Side-chain substitutions in a nanobody modelled against a bacterial isomerase

The starting design is a 116-residue nanobody that sits across two helices and a strand of bacterial 5-carboxymethyl-2-hydroxymuconate isomerase. All structures and binding outcomes here come from computation rather than experiment. Residues are numbered sequentially along each chain, not by an antibody convention.

Target: MPHIVIEGPVSVEKFYQHFEVISRRQDDTIFKVKDVFINQEKDRVLLESIVVEDRILHVFYMVLTQQEMERVTVRLDPLTSPEKTAGVKRLIALIGHKLKSQHPDCRYSAHNLAGYLLP

Starting nanobody: EVQLVESGGGQVETGGSLRLSCQASGSLFRFINLAWFRQRPGKEREFVATIFKKLGDTTYGSSVKGRFTISRDNAKSTVYLQMNSLKPEDTAVYYCYADSATDDSWGQGTQVTVSS

Backbone model:
């Protein structure tokens, strides 16, 4: 299962507060995150996600989990889990990149997306 | 495509100050956050500061907090980095970064050199 772990002063609540709809096209792939949801405890964020790739529509949720004050995971929701295509992996990597661009002193501490990660 | 152009770099003595500017080719309201990164000699590019569109809040890397201030002027489509109490370890190429719903952009960078 594709995933990223980010360590540093990173916050799913802060990501939620600043979230804006994502709509990108790269080559023949369309990437969208249409909406964002946070739970009552403010330690889980769901991202309503779409990838259109090779004319196939993938609709799924990504889950951002605050595991500790300085650790966040980005994963696919197992109940809506799509086929793990290159496009789906690229969208996960984009979310990791946004987290790193928004929070100081963060690093990727674990992942299985070699070749997909963005600085 | 958004273009970002940094300026204000140069050479300065330890303890001195510089102000960097980053002018965007369009409205700053299209960006989720505007940030400065730097690349020190032989190091990877590192976060310096960001300012968000929503709430207008800022955050700073631990090595610059208290010395650097990020700000923006929406009318001029410009982001600033005021750098005070400069140290030799602040010597780097400084890059402006802008993130939006549709793309992200990097400037070409401006060199800052802090001499002893």
């Amino acid at each position: 299962m594709p995933h990223i772990v980010i360590e540093g002063p990173v916050s799913v609540e802060k990501f939620y507060q600043h979230f804006e709809v994502i709509s990108r096209r790269q080559d023949d792939t369309i990437f969208k995150v249409k909406d964002v949801f946070i739970n009552q405890e403010k330690d889980r964020v769901l991202l309503e996600s779409i990838v259109v790739e090779d004319r196939i529509l993938h609709v799924f949720y990504m889950v951002l989990t605050q595991q500790e004050m300085e650790r966040v995971t980005v994963r696919l929701d197992p109940l809506t889990s799509p086929e793990k295509t290159a496009g789906v992996k690229r969208l996960i990597a984009l979310i990791g990149h946004k987290l790193k661009s928004q929070h100081p002193d963060c690093r990727y501490s674990a992942h299985n997306l070699a070749g997909y990660l963005l600085p | 495509e958004v273009q970002l152009v940094e300026s204000g770099g140069g050479q300065v003595e330890t303890g001195g100050s510089l102000r960097l500017s980053c002018q965007a080719s369009g409205s700053l309201f299209r960006f989720i956050n505007l940030a400065w990164f730097r690349q020190r000699p032989g190091k990877e590019r590192e976060f310096v500061a960001t300012i968000f569109k929503k709430l207008g809040d800022t955050t700073y890397g631990s090595s610059v907090k208290g010395r650097f201030t990020i700000s923006r002027d929406n009318a001029k489509s410009t982001v600033y980095l005021q750098m005070n109490s400069l140290k030799p370890e602040d010597t780097a190429v400084y890059y402006c970064y802008a993130d939006s719903a549709t793309d992200d952009s990097w400037g070409q960078g401006t060199q800052v050199t802090v001499s002893s």

The nanobody's CDR2 lies against the target helix bearing K14 and H18, with binder K53 forming a salt bridge to target E20. CDR3 pairs its backbone with the target strand at S23 and presents acidic side chains to target R24 and K98. Framework residues F37 and F47 cover target S101 on the other helix, and framework S62 hydrogen-bonds to target D105. The design serves as the current lead until a mutant surpasses it.

The first mutant, L55V in CDR2 with S100I in CDR3, is predicted to be very harmful. In the lead, binder L55 rests against target H18, and the backbone of S100 hydrogen-bonds to target R24 and K98. The mutant has no reliable pose. Both new residues branch close to the backbone and may strain their loops.

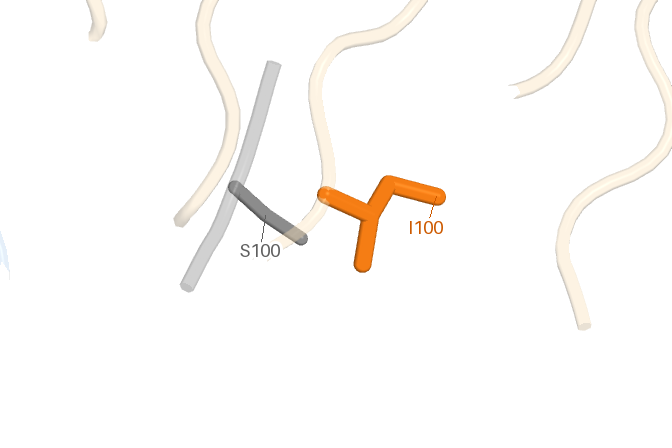
S100I, with no target residue near enough to draw; close-ups show old side chains in gray, new ones in orange and target residues in blue. Dashes in these pictures mark polar contacts in a single prediction; the text counts only contacts that most of the models share.

Combining F52H in CDR2 with Y97Q in CDR3 is also predicted to do great harm. Binder F52 lies among target K14, H18 and Q102, while Y97 hydrogen-bonds to target H97 and covers target S101. Smaller, polar replacements plausibly give up useful packing, although no dependable complex emerges to confirm this.

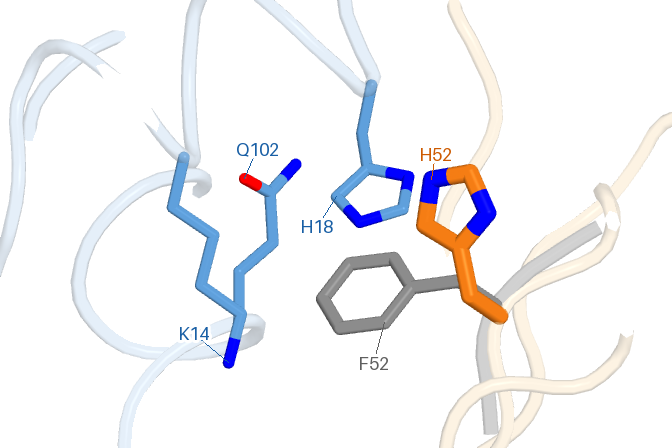
F52H laid onto the earlier pose, with target K14, H18 and Q102.

For F52E with S100R, the predicted effect is severely harmful, and the placement is again uncertain. Glutamate puts a charge where a ring bridged the two helices, and arginine may be repelled by target R24 and K98.

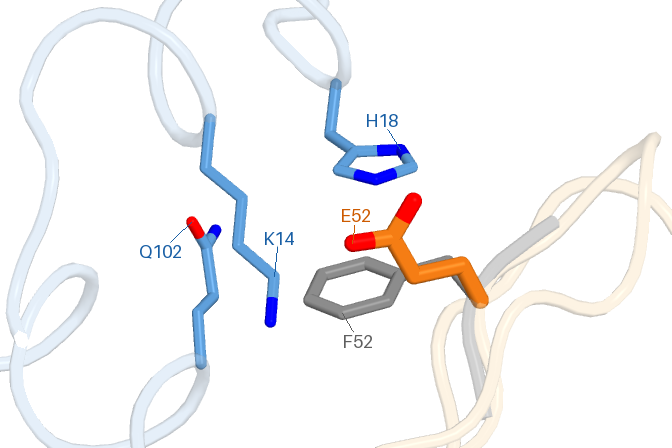
F52E laid onto the earlier pose, with target K14, H18 and Q102.

The CDR3 pair Y97I and D104T is predicted to be very harmful. Isoleucine lacks the ring and hydroxyl that meet target S101 and H97, and threonine cannot reproduce the salt bridge from binder D104 to target R24. Without a credible pose, the two effects cannot be separated.

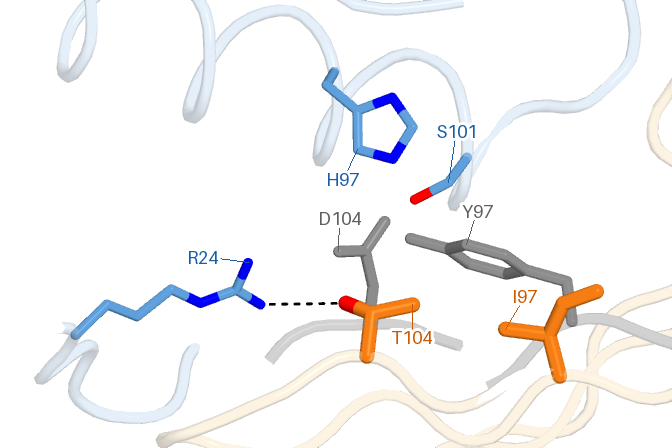
D104T and Y97I, with target R24, H97 and S101.

A mutant carrying N33R in CDR1, K54R in CDR2, and A101S and D104N in CDR3 is predicted to be strongly harmful. In the lead, binder N33, K54 and A101 hydrogen-bond to the backbone of target S101, F19 and S23, respectively. No convincing complex forms. Adding positive charge and removing an acid may suit this basic patch poorly.

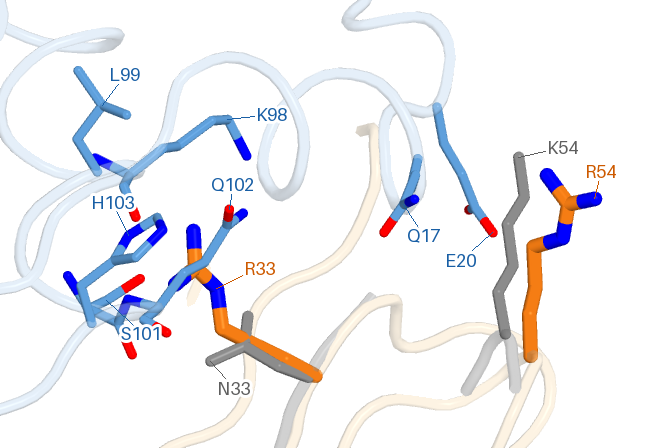
N33R and K54R laid onto the earlier pose, with target Q17, E20, K98, S101 and Q102.

D99Q with D103Q, both in CDR3, is predicted to cause substantial harm. Binder position 99 trades its salt bridges to target R24 and K98 for hydrogen bonds to target S101 and Q102, and Q103 only grazes R24, to which the D103 backbone was bonded. Binder N33 and S100 also lose hydrogen bonds. Neutral amides seem unable to hold the loop against the basic residues.

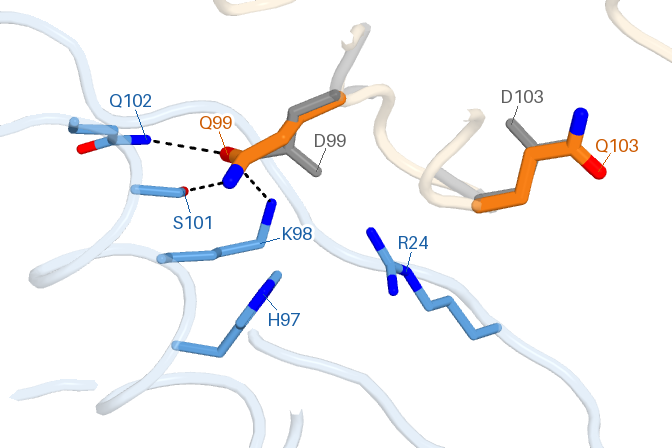
D99Q and D103Q, with target R24, H97, K98, S101 and Q102.

Together, F52A, K54N, D99E and S100K are predicted to be very harmful, leaving no trustworthy pose. The CDR2 substitutions shorten side chains that lie against target H18. In CDR3, glutamate keeps the charge but alters its reach, and lysine adds a like charge near target R24 and K98. Any of these could contribute.

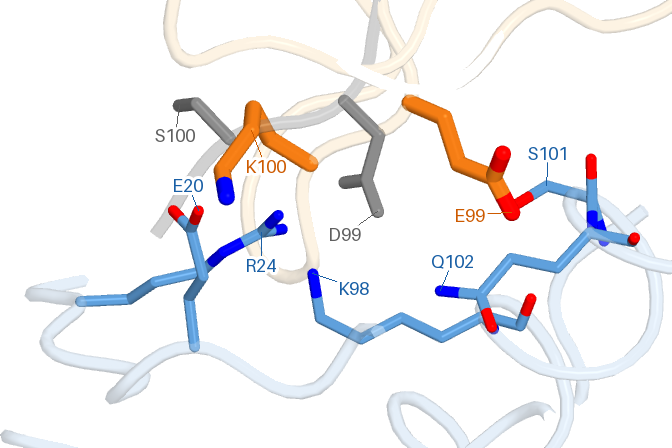
D99E and S100K laid onto the earlier pose, with target E20, R24, K98, S101 and Q102.

I32Y, L55N, A101L and D103W, spread across all three CDRs, make a mutant predicted to be highly harmful. Binder I32 normally touches target E20, L55 touches H18, and A101 and D103 bond through their backbones to the target strand. The added bulk may crowd this region, but the model finds no settled placement.

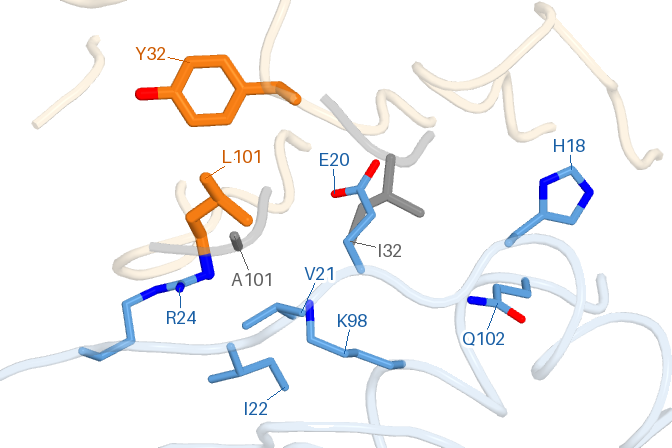
A101L and I32Y, with target H18, E20, V21, I22, R24 and K98.

The CDR3 pair D103E and D104T is predicted to be helpful and becomes the current lead. Binder E103 retains the backbone bond to target R24, while T104 hydrogen-bonds to R24 in place of the salt bridge and lets go of target H97. Binder Y97 gains a bond to target S101, and S100 loses its bond to K98. These exchanges do not clearly explain the gain, but the tolerance of threonine here suggests that Y97I was the liability in the earlier pairing.

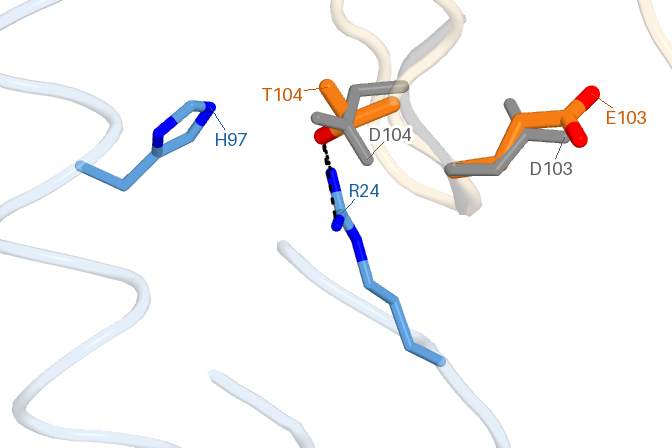
D104T and D103E, with target R24 and H97.

Adding N33Q in CDR1 and T50D in CDR2 is predicted to help further, and both are carried forward. Binder Q33 keeps the bond to the backbone of target S101 and also lies against target Q102, which T50 used to cover. D50 makes only glancing contact, and binder Y97 loses its hydrogen bonds. The longer amide may fit the helix better, though neither substitution is tested alone.

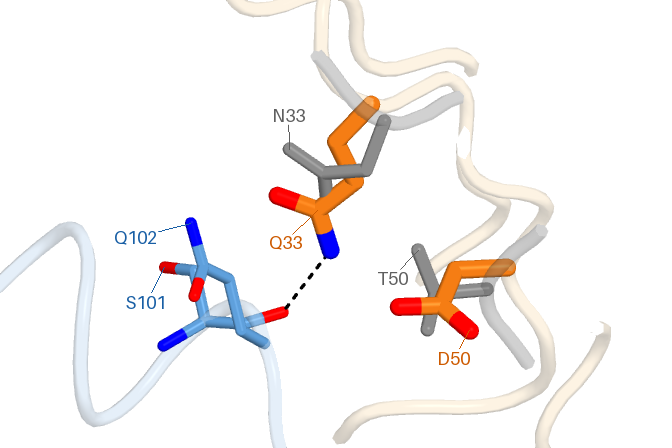
N33Q and T50D, with target S101 and Q102.

K53F, D57W and T59R in CDR2, joined by A101S, are predicted to be severely harmful, with no reliable pose. Phenylalanine removes the charge that pairs with target E20, and tryptophan replaces the acid bonded to target H18. Arginine brings bulk and positive charge where binder T59 bonds to target K14 and touches P104.

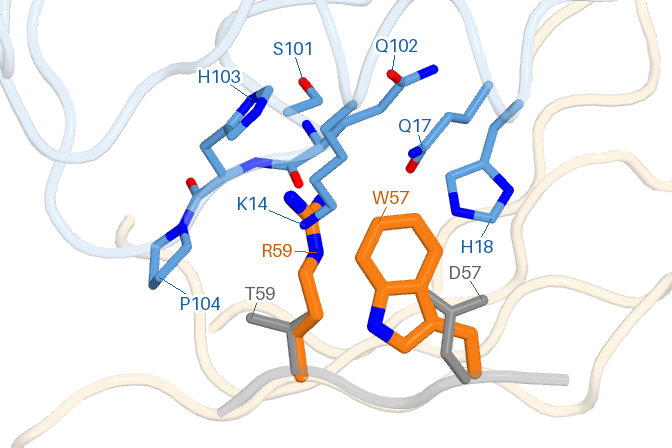
T59R and D57W laid onto the earlier pose, with target K14, Q17, H18, Q102 and P104.

G56N and D57E in CDR2, with S100G and A101S in CDR3, are predicted to be helpful, and all four enter the current lead. Position 56 has no lasting target contact before or after. Binder E57 keeps the bond to target H18 and now also lies against it, as L55 withdraws. The backbone at G100 still bonds to target R24 and regains K98, against which binder D99 now rests. The new binder S101 preserves the pairing with target S23 and adds a bond to the backbone of target V21. Glycine's flexibility and serine's hydroxyl may seat CDR3 more closely, but the credit belongs to the group.

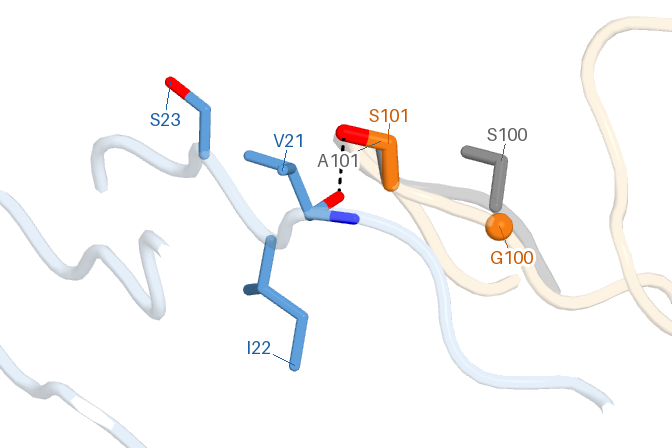
A101S and S100G, with target V21, I22 and S23.

Great harm is predicted for the CDR3 pair D99G and T104D. Glycine abandons the salt bridges to target R24 and K98, and binder D104 takes them over. Although binder I32 gains contact with target H18, binder Y97, S101 and E103 all lose contacts. An acid at 104 apparently cannot stand in for one at 99.

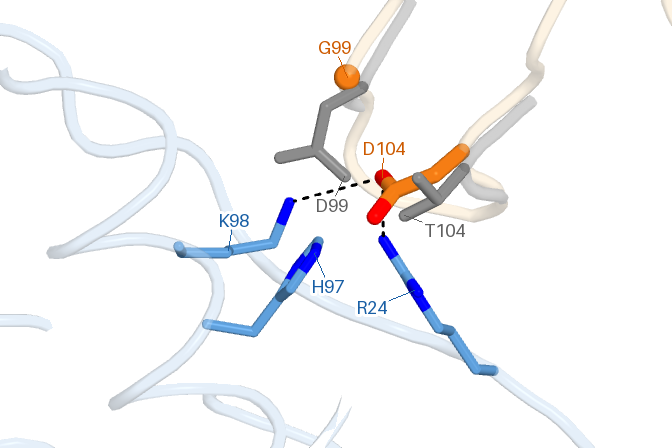
T104D and D99G, with target R24, H97 and K98.

The mutant with Q33H and D50F is predicted to be very harmful and cannot be placed with confidence. It replaces the flexible amide bonded to target S101, and an acid that only skims S101 and Q102, with rings that may crowd the helix.

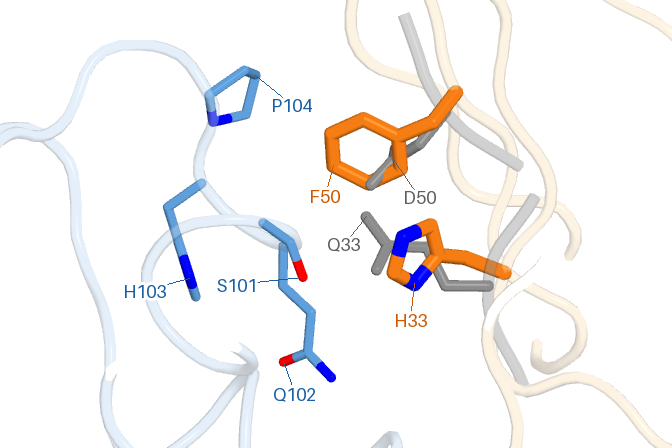
D50F and Q33H, with target S101, Q102, H103 and P104.

D50A with T104Y is predicted to be harmful, though less drastically. A50 makes no stable target contact. Y104 exchanges the bond to target R24 for packing against target L94, H97 and L118, and binder Y97 regains its bond to H97. However, binder D99, G100 and E103 all lose their links to R24, suggesting that the ring disrupts more than it adds.

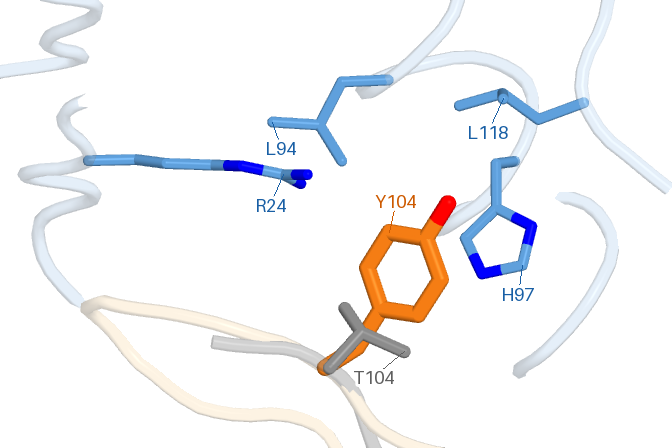
T104Y, with target R24, L94, H97 and L118.

Pairing K54A with T104Y is predicted to be strongly harmful. Tyrosine finds the same patch, and binder D99 and G100 again lose their links to target R24. Binder K54 bonds to the backbone of target Q17 in the lead, whereas alanine only brushes H18. That loss may explain the steeper decline, though position 50 also differs between the two tyrosine mutants.

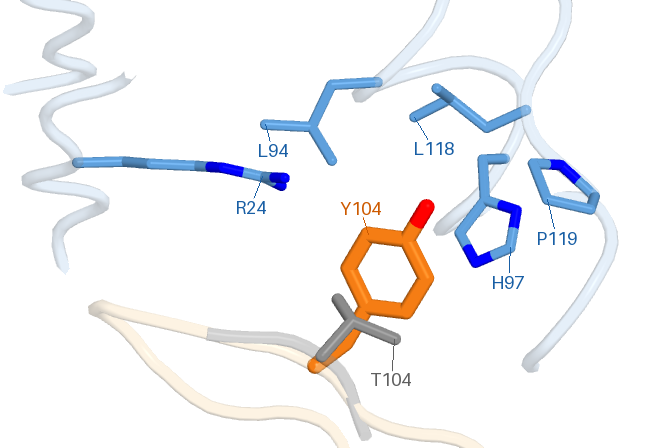
T104Y, with target R24, L94, H97, L118 and P119.

The best design overall carries N33Q, T50D, G56N, D57E, S100G, A101S, D103E and D104T. It has a confidently modelled interface and is predicted to bind far better than the starting nanobody.

Final nanobody: EVQLVESGGGQVETGGSLRLSCQASGSLFRFIQLAWFRQRPGKEREFVADIFKKLNETTYGSSVKGRFTISRDNAKSTVYLQMNSLKPEDTAVYYCYADGSTETSWGQGTQVTVSS

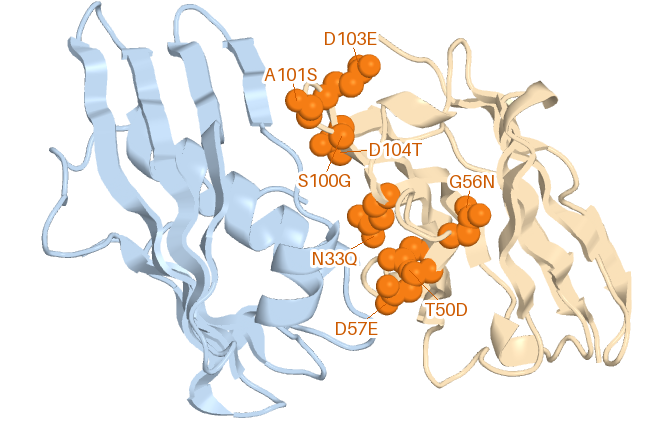
The final complex, with the target in pale blue, the binder in pale orange and the changed side chains as orange spheres.

For this target, the predictions favor a CDR3 built around target R24 and K98: aspartate at binder position 99, small residues at 100 and 101 that allow backbone bonding along the strand, an acid at 103 and a compact polar residue at 104. They favor keeping aromatic rings at 37, 47, 52 and 97 against the helices, with a flexible amide at 33 beside target S101 and Q102. In CDR2, the preferred design has lysines at 53 and 54 for target E20 and the Q17 backbone, glutamate at 57 for H18, and threonine at 59 for K14. Because substitutions always come in groups, these preferences remain inferences. The predictions argue against removing the charge at 99, adding positive charge near the target's basic residues, crowding positions 33, 50 and 100, or gaining hydrophobic contact at 104 at the expense of target R24.